# Reshaping a nanobody against a Bacteroidota plasmid stabilization protein

The starting design is a 119-residue nanobody (VHH), and the modelling finds no convincing way to seat it on its target, a plasmid stabilization protein from Bacteroidota (possibly just one domain of it). All structures and binding outcomes here come from computation, not from measurement.

Target sequence: MQIEVYSSFVRDSKKLPATIKVDIAEAISLMQTAKTFSDIPRVKAMQGGKKAKNAYRMRIADYRICFFFRNENIELVRVLPRKEVYKVFP

Starting nanobody: QVQLVESGGGLVQAGGSLRLSCTASGRTVDFPAMAWFRQAPGKEREFLATVFVFDNETYYMDSVKGRFTISRDKGKNTVYLQMDSLKPEDTAVYYCTALAINVKRGAYWGQGTQVTVSS

Residues are numbered sequentially along each chain, not by an antibody scheme. Each round makes a substitution in the reference, the best design up to that point.

## 1. p.Asn102Ile

Asn102 lies in the binder's CDR3 and, without a reliable pose, has no assignable partners. Once p.Asn102Ile is introduced, the nanobody is predicted to be a weaker binder. Its placement is still uncertain, so contacts cannot explain the decline. The starting design remains the reference.

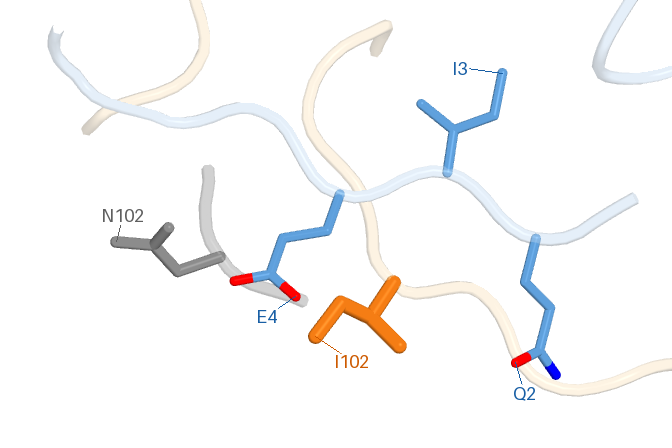
p.Asn102Ile near target Gln2, Ile3 and Glu4, with the old binder laid onto the new pose; in close-ups the old side chain is gray, the new one orange and target residues blue. Here and below, any dashes link polar atoms that lie close in one sampled model; the description keeps to bonds found in a majority of the models.

## 2. p.Lys104Pro

Lys104, also in CDR3, likewise has no defined partners. With p.Lys104Pro, predicted binding improves greatly over the reference. The nanobody now settles into a pose, with the proline against Glu4 on the target's N-terminal strand. A compact, uncharged residue may fit here better than a long, charged lysine, though that one contact hardly explains so large a gain. This design becomes the reference.

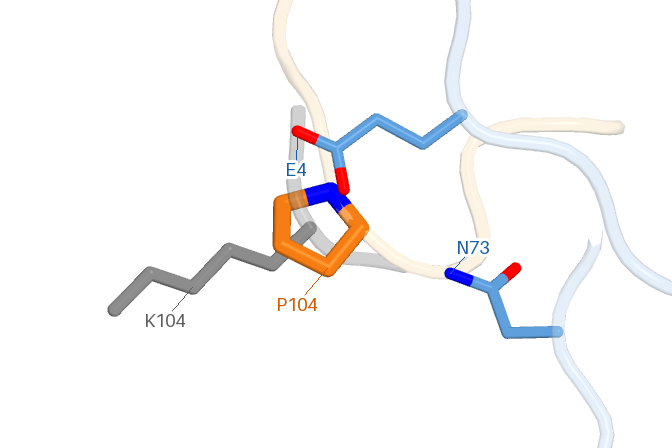
p.Lys104Pro with target Glu4 and Asn73.

## 3. p.Gly106Ala

Gly106 in CDR3 makes a main-chain hydrogen bond with target Ile3, as paired strands do. p.Gly106Ala yields a binder expected to grip the target far less firmly than the reference. The alanine holds no lasting contact and the pose shifts, pulling binder Pro32, Phe37 and Phe47 off target Val10, Thr33 and Ser29, respectively. The pairing probably needs glycine's small size or its backbone freedom, and glycine stays.

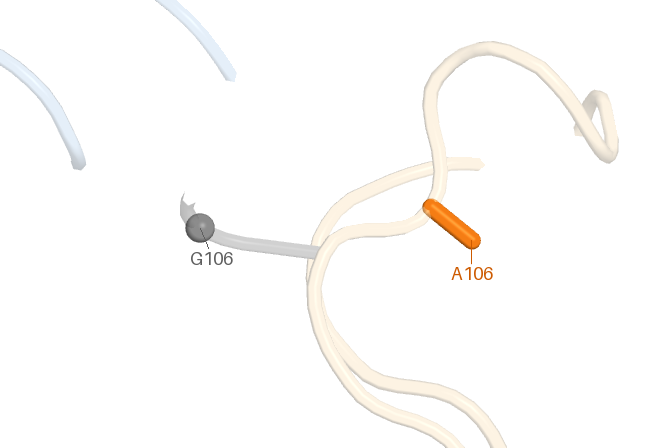
p.Gly106Ala with the old binder laid onto the new pose and no target residue close enough to draw.

## 4. p.Arg105Thr

The neighbouring Arg105 lies against target Gln2 and Asn73 and hydrogen-bonds to the backbone of Asn71. Computed binding places p.Arg105Thr far below the reference. The threonine bonds to the main chain of target Ile3 instead, while binder Leu99 leaves target Gln32 and binder Asn102 loses its hydrogen bonds to Ser7. Arginine's reach seems to hold CDR3 in position in a way a short side chain cannot, and it is retained.

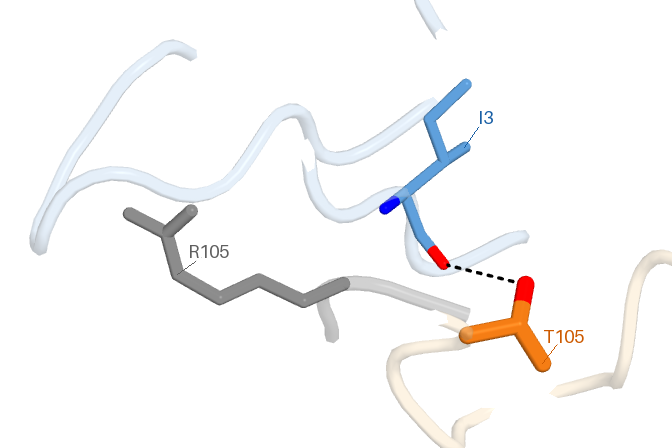
p.Arg105Thr with target Ile3, the old binder laid onto the new pose.

## 5. p.Phe52Tyr

Phe52 in CDR2 only grazes Lys21 and Ala25 on a target helix. Carrying p.Phe52Tyr, the nanobody is predicted to be neither a tighter nor a weaker binder. The tyrosine rests on Lys21 and hydrogen-bonds to the backbone at Lys21 and Ala25. Those bonds may merely repay the cost of taking the hydroxyl out of water. The reference is unchanged.

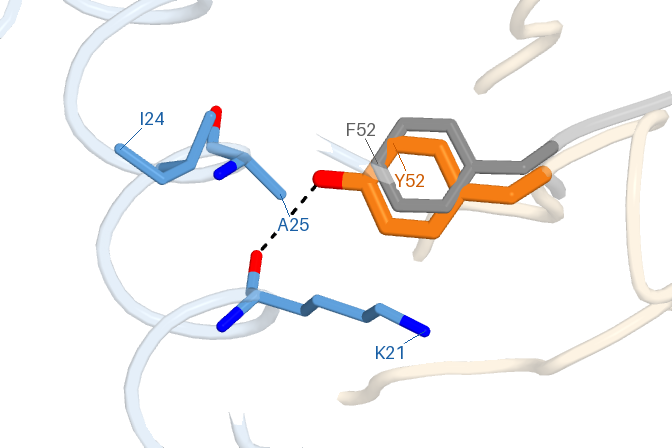
p.Phe52Tyr with target Lys21, Ile24 and Ala25.

## 6. p.Pro104Phe

Binder Pro104 sits against target Glu4. With p.Pro104Phe, modelled binding deteriorates sharply versus the reference. The phenylalanine finds no stable partner, and the nanobody docks differently. A large, rigid aromatic ring is probably hard to accommodate beside this polar stretch of strand. Proline is kept.

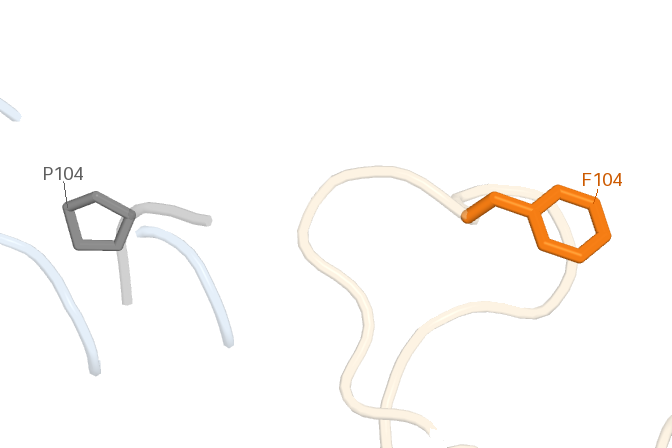
p.Pro104Phe with the old binder laid onto the new pose and no target residue within drawing range.

## 7. p.Ile101Val

Ile101 in CDR3 touches target Ser7 and Val10. p.Ile101Val gives a binder predicted to hold the target about as firmly as the reference. Valine, one carbon smaller, keeps Ser7 but no longer reaches Val10, which suggests that this contact contributes little. The substitution is not carried forward.

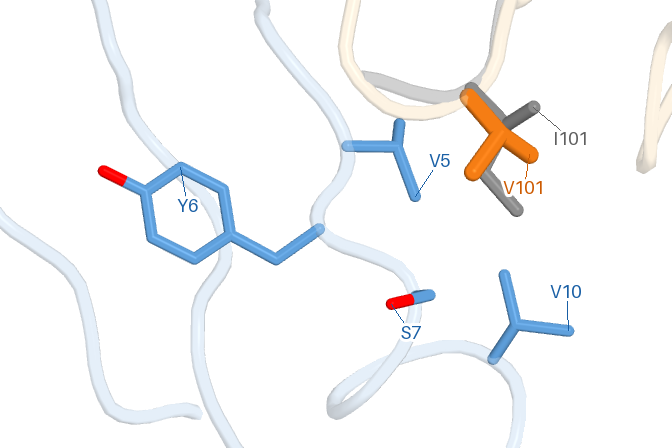
p.Ile101Val with target Val5, Tyr6, Ser7 and Val10.

## 8. p.Tyr59Met

Tyr59 in CDR2 leans on the target helix at Lys21 and Val22. In the predictions, p.Tyr59Met comes out level with the reference. Methionine covers the same residues, so a flexible chain apparently serves as well as a ring. Tyrosine stays.

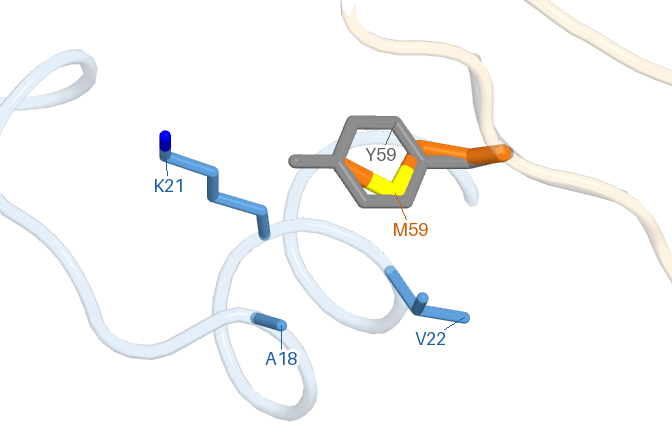
p.Tyr59Met with target Ala18, Lys21 and Val22.

## 9. p.Phe54Pro

Phe54, also in CDR2, contacts target Val10 and Lys14. Once p.Phe54Pro is in place, the nanobody is expected to bind neither more nor less tightly. Proline retains Lys14 and gives up Val10, while binder Phe52 settles onto target Ala25, perhaps offsetting the loss. The reference keeps Phe54.

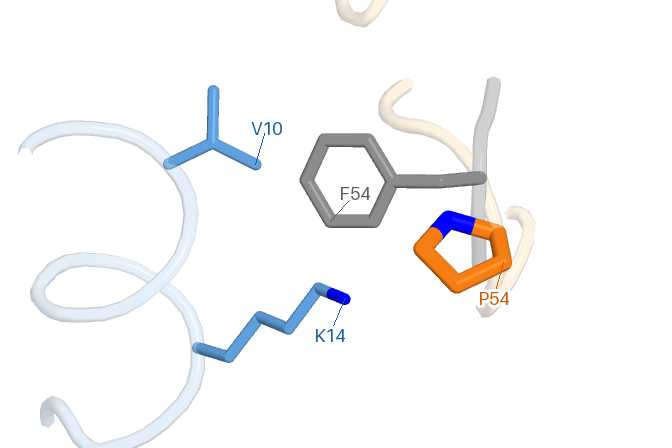
p.Phe54Pro with target Val10 and Lys14.

## 10. p.Ala107Gln

Ala107 in CDR3 uses its backbone to hydrogen-bond with target Gln2 and the main chain of Ile3. With p.Ala107Gln, computed binding holds steady versus the reference. The glutamine bonds instead to the backbone of target Met1 and to Gln32, which it also lies against. Binder Thr97 gains a hydrogen bond to Gln32, while Asn102 loses one to target Ser7. This looks like an even exchange of polar contacts, and alanine remains.

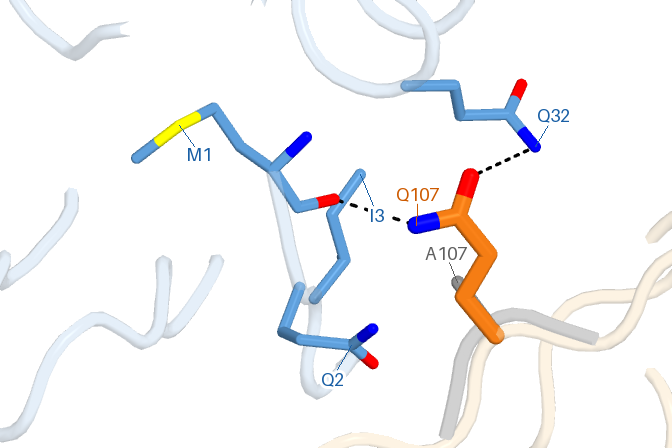
p.Ala107Gln with target Met1, Gln2, Ile3 and Gln32.

## 11. p.Pro32Tyr

Pro32 in the binder's CDR1 touches only target Val10. p.Pro32Tyr yields a binder predicted to grip the target much more firmly than the reference. The tyrosine nestles among target Val5, Phe9, Val10, Ser13 and Ile28, and hydrogen-bonds to Ser13. Nearby, binder Phe52 gains target Ala25 and Phe54 gains Ser13 and Lys21, although Ile101 lets go of Ser7.

The likely explanation is that the ring fills a largely hydrophobic pocket between strand and helices that proline cannot reach into, with a serine on hand to satisfy the hydroxyl. This design, carrying Tyr32 and Pro104, becomes the reference.

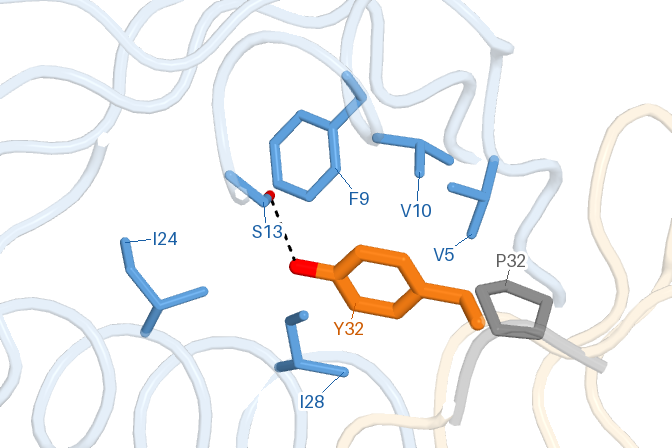
p.Pro32Tyr with target Val5, Phe9, Val10, Ser13, Ile24 and Ile28.

## 12. p.Pro104Asn

In the new reference, binder Pro104 still rests on target Glu4. The modelling puts p.Pro104Asn on a par with the reference. Asparagine trades that contact for a hydrogen bond to target Asn73. Proline's rigid ring therefore seems dispensable, at least with Tyr32 present, but the substitution brings no gain and is not adopted.

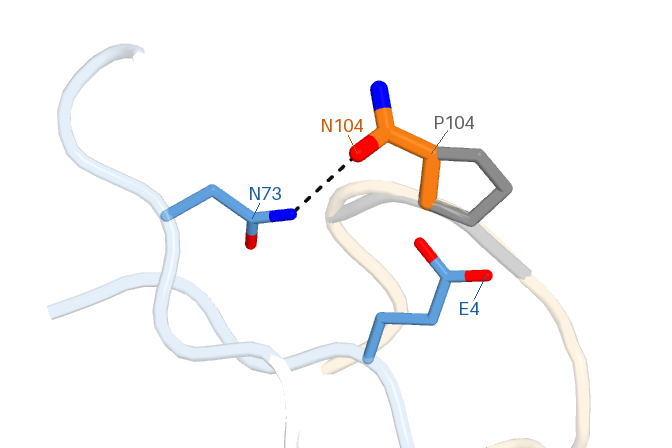
p.Pro104Asn with target Glu4 and Asn73.

## 13. p.Gly106Tyr

Binder Gly106 continues to pair with the main chain of target Ile3. With p.Gly106Tyr introduced, the nanobody becomes a weaker binder in the prediction. The tyrosine merely brushes Gln2 and Ile3, and the pairing is lost both here and at binder Ala107. Arg105 also loses its bond to the backbone of target Asn71, and Phe37 leaves Gln32. As with alanine, a side chain here appears to disrupt the close approach of the backbones. Glycine is retained.

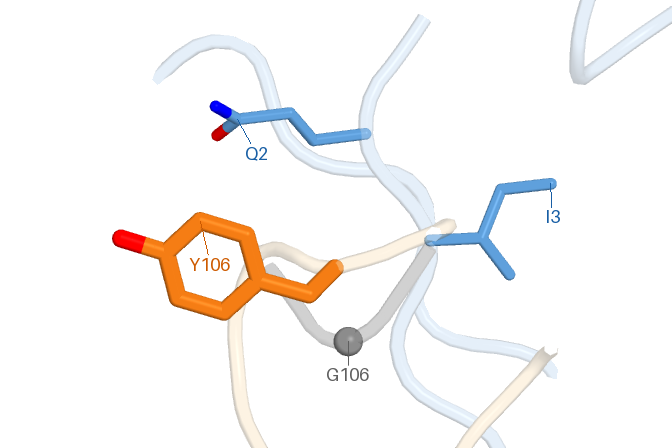
p.Gly106Tyr with target Gln2 and Ile3.

## 14. p.Tyr59Phe

Binder Tyr59 now covers target Ala18 as well as Lys21 and Val22. With p.Tyr59Phe, predicted binding is essentially unchanged. Phenylalanine keeps all these contacts, so the hydroxyl seems to add little. The reference stands.

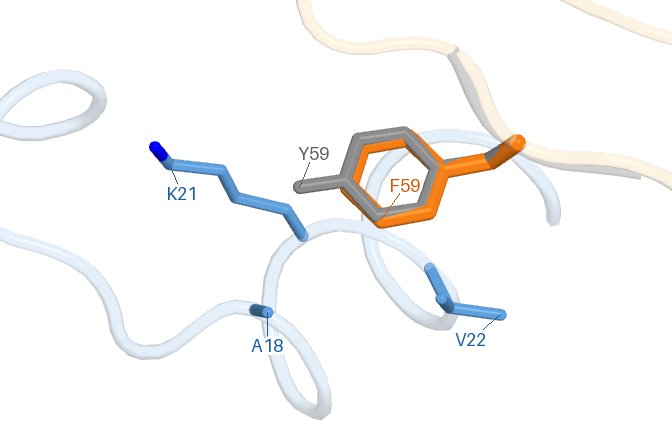
p.Tyr59Phe with target Ala18, Lys21 and Val22.

## 15. p.Tyr32Lys

Binder Tyr32 sits among target Val5, Phe9, Val10 and Ile28, hydrogen-bonded to Ser13. p.Tyr32Lys produces a binder expected to hold the target far less firmly than the reference. The nanobody can no longer be placed reliably. Lysine has length but no ring, and burying its charge among these nonpolar residues would presumably be costly. Tyrosine stays.

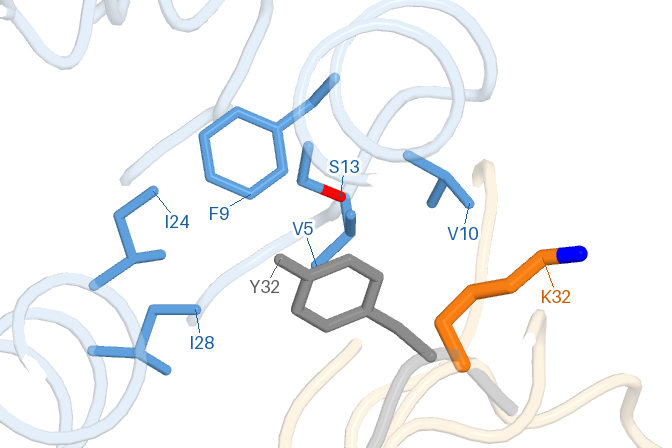
p.Tyr32Lys with target Val5, Phe9, Val10, Ser13, Ile24 and Ile28.

## 16. p.Pro104Leu

The partner of binder Pro104 is again target Glu4. Computed binding places p.Pro104Leu level with the reference. Leucine only skims Glu4 and Asn73, and binder Phe54 loses target Lys21. Together with the asparagine result, this suggests that modest, uncharged residues suffice without close packing. Phenylalanine was tried before Tyr32 arrived, so size may not be the whole difference. Proline remains.

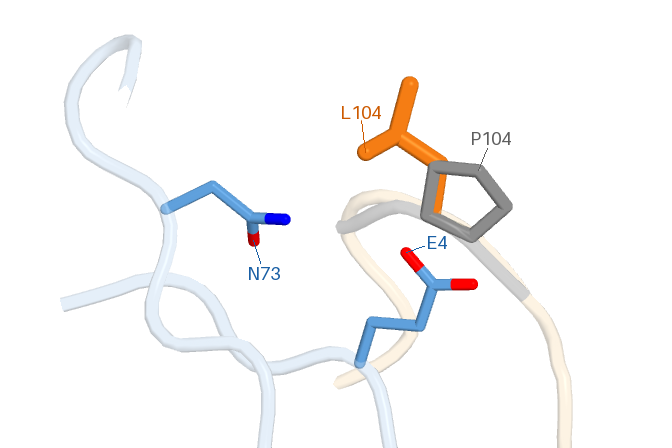
p.Pro104Leu with target Glu4 and Asn73.

## 17. p.Ala107Thr

Binder Ala107 makes backbone hydrogen bonds to target Gln2 and Ile3, and also rests against Ile3. After p.Ala107Thr, the nanobody is modelled as neither tighter nor weaker. Threonine keeps the bond to Gln2, lies against that residue and bonds to the backbone of Ile3, while binder Phe37 loses target Gln32. Like glutamine, it seems to rearrange contacts without net benefit, and it is not taken up.

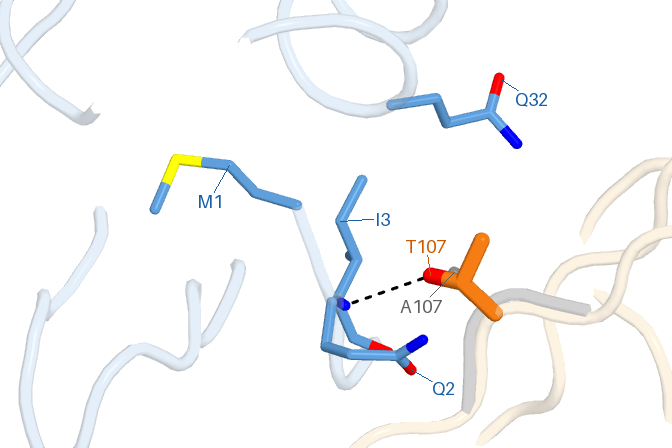
p.Ala107Thr with target Met1, Gln2, Ile3 and Gln32.

## 18. p.Tyr59Gln

Binder Tyr59 lies across target Ala18, Lys21 and Val22. With p.Tyr59Gln, expected binding holds steady versus the reference. Glutamine keeps Lys21 and Val22 but not Ala18, while binder Thr50 and Leu99 lose target Ala25 and Ile28, respectively. That even a polar residue serves suggests a forgiving, partly exposed site. The reference is unchanged.

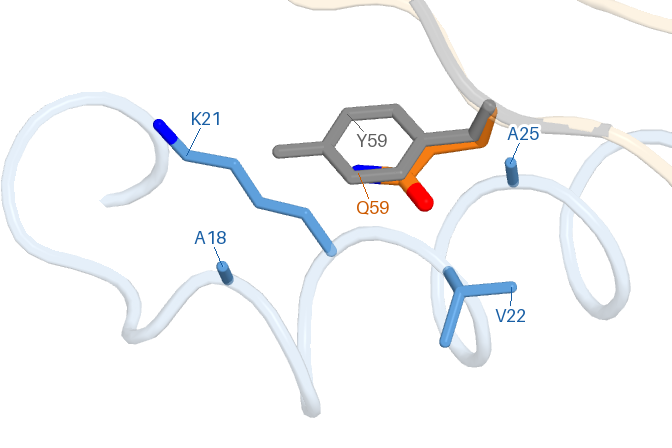
p.Tyr59Gln with target Ala18, Lys21, Val22 and Ala25.

## The resulting design

The best design overall is p.Pro32Tyr/p.Lys104Pro, from round 11. It is predicted to bind far better than the start, through a confidently modelled interface.

Final nanobody: QVQLVESGGGLVQAGGSLRLSCTASGRTVDFYAMAWFRQAPGKEREFLATVFVFDNETYYMDSVKGRFTISRDKGKNTVYLQMDSLKPEDTAVYYCTALAINVPRGAYWGQGTQVTVSS

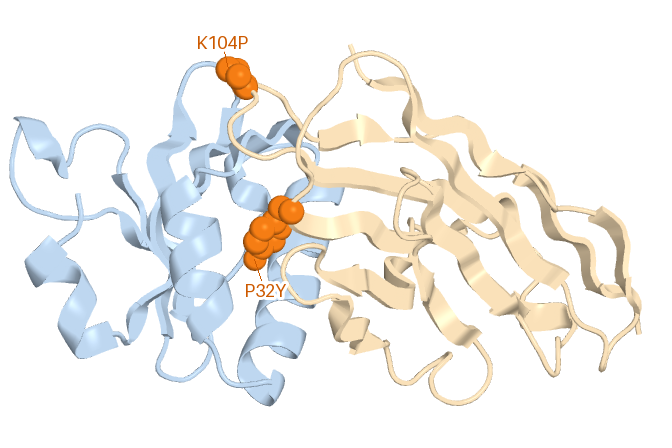
The whole final complex, with the target pale blue, the binder pale orange and the side chains that differ from the start as orange spheres.

## What this target wants

The predictions favor a binder that fills the pocket lined by target Val5, Phe9, Val10 and Ile28 with an aromatic ring able to hydrogen-bond to Ser13, as Tyr32 does. They also favor a CDR3 that pairs with the target's N-terminal strand: Asn102 with Val5, and Gly106 and Ala107 with Ile3. Position 106 does best with glycine, and 105 with a long arginine reaching the target at Asn71 and Asn73. Position 104 suits proline or, with Tyr32 present, asparagine or leucine.

Around this core, binder Phe37, Phe47, Leu99 and Trp109 cover the helix face from target Ala25 to Thr33, and binder Asp55 and Glu57 form salt bridges with target Lys21. These positions were never varied, so their importance is inferred from the model alone. Binder positions 52, 54, 59, 101 and 107 tolerate the substitutions tried, with no predicted gain even where new hydrogen bonds form.

The predictions argue against lysine at binder position 32, a side chain at 106, shortening Arg105 to threonine, and lysine or phenylalanine at 104.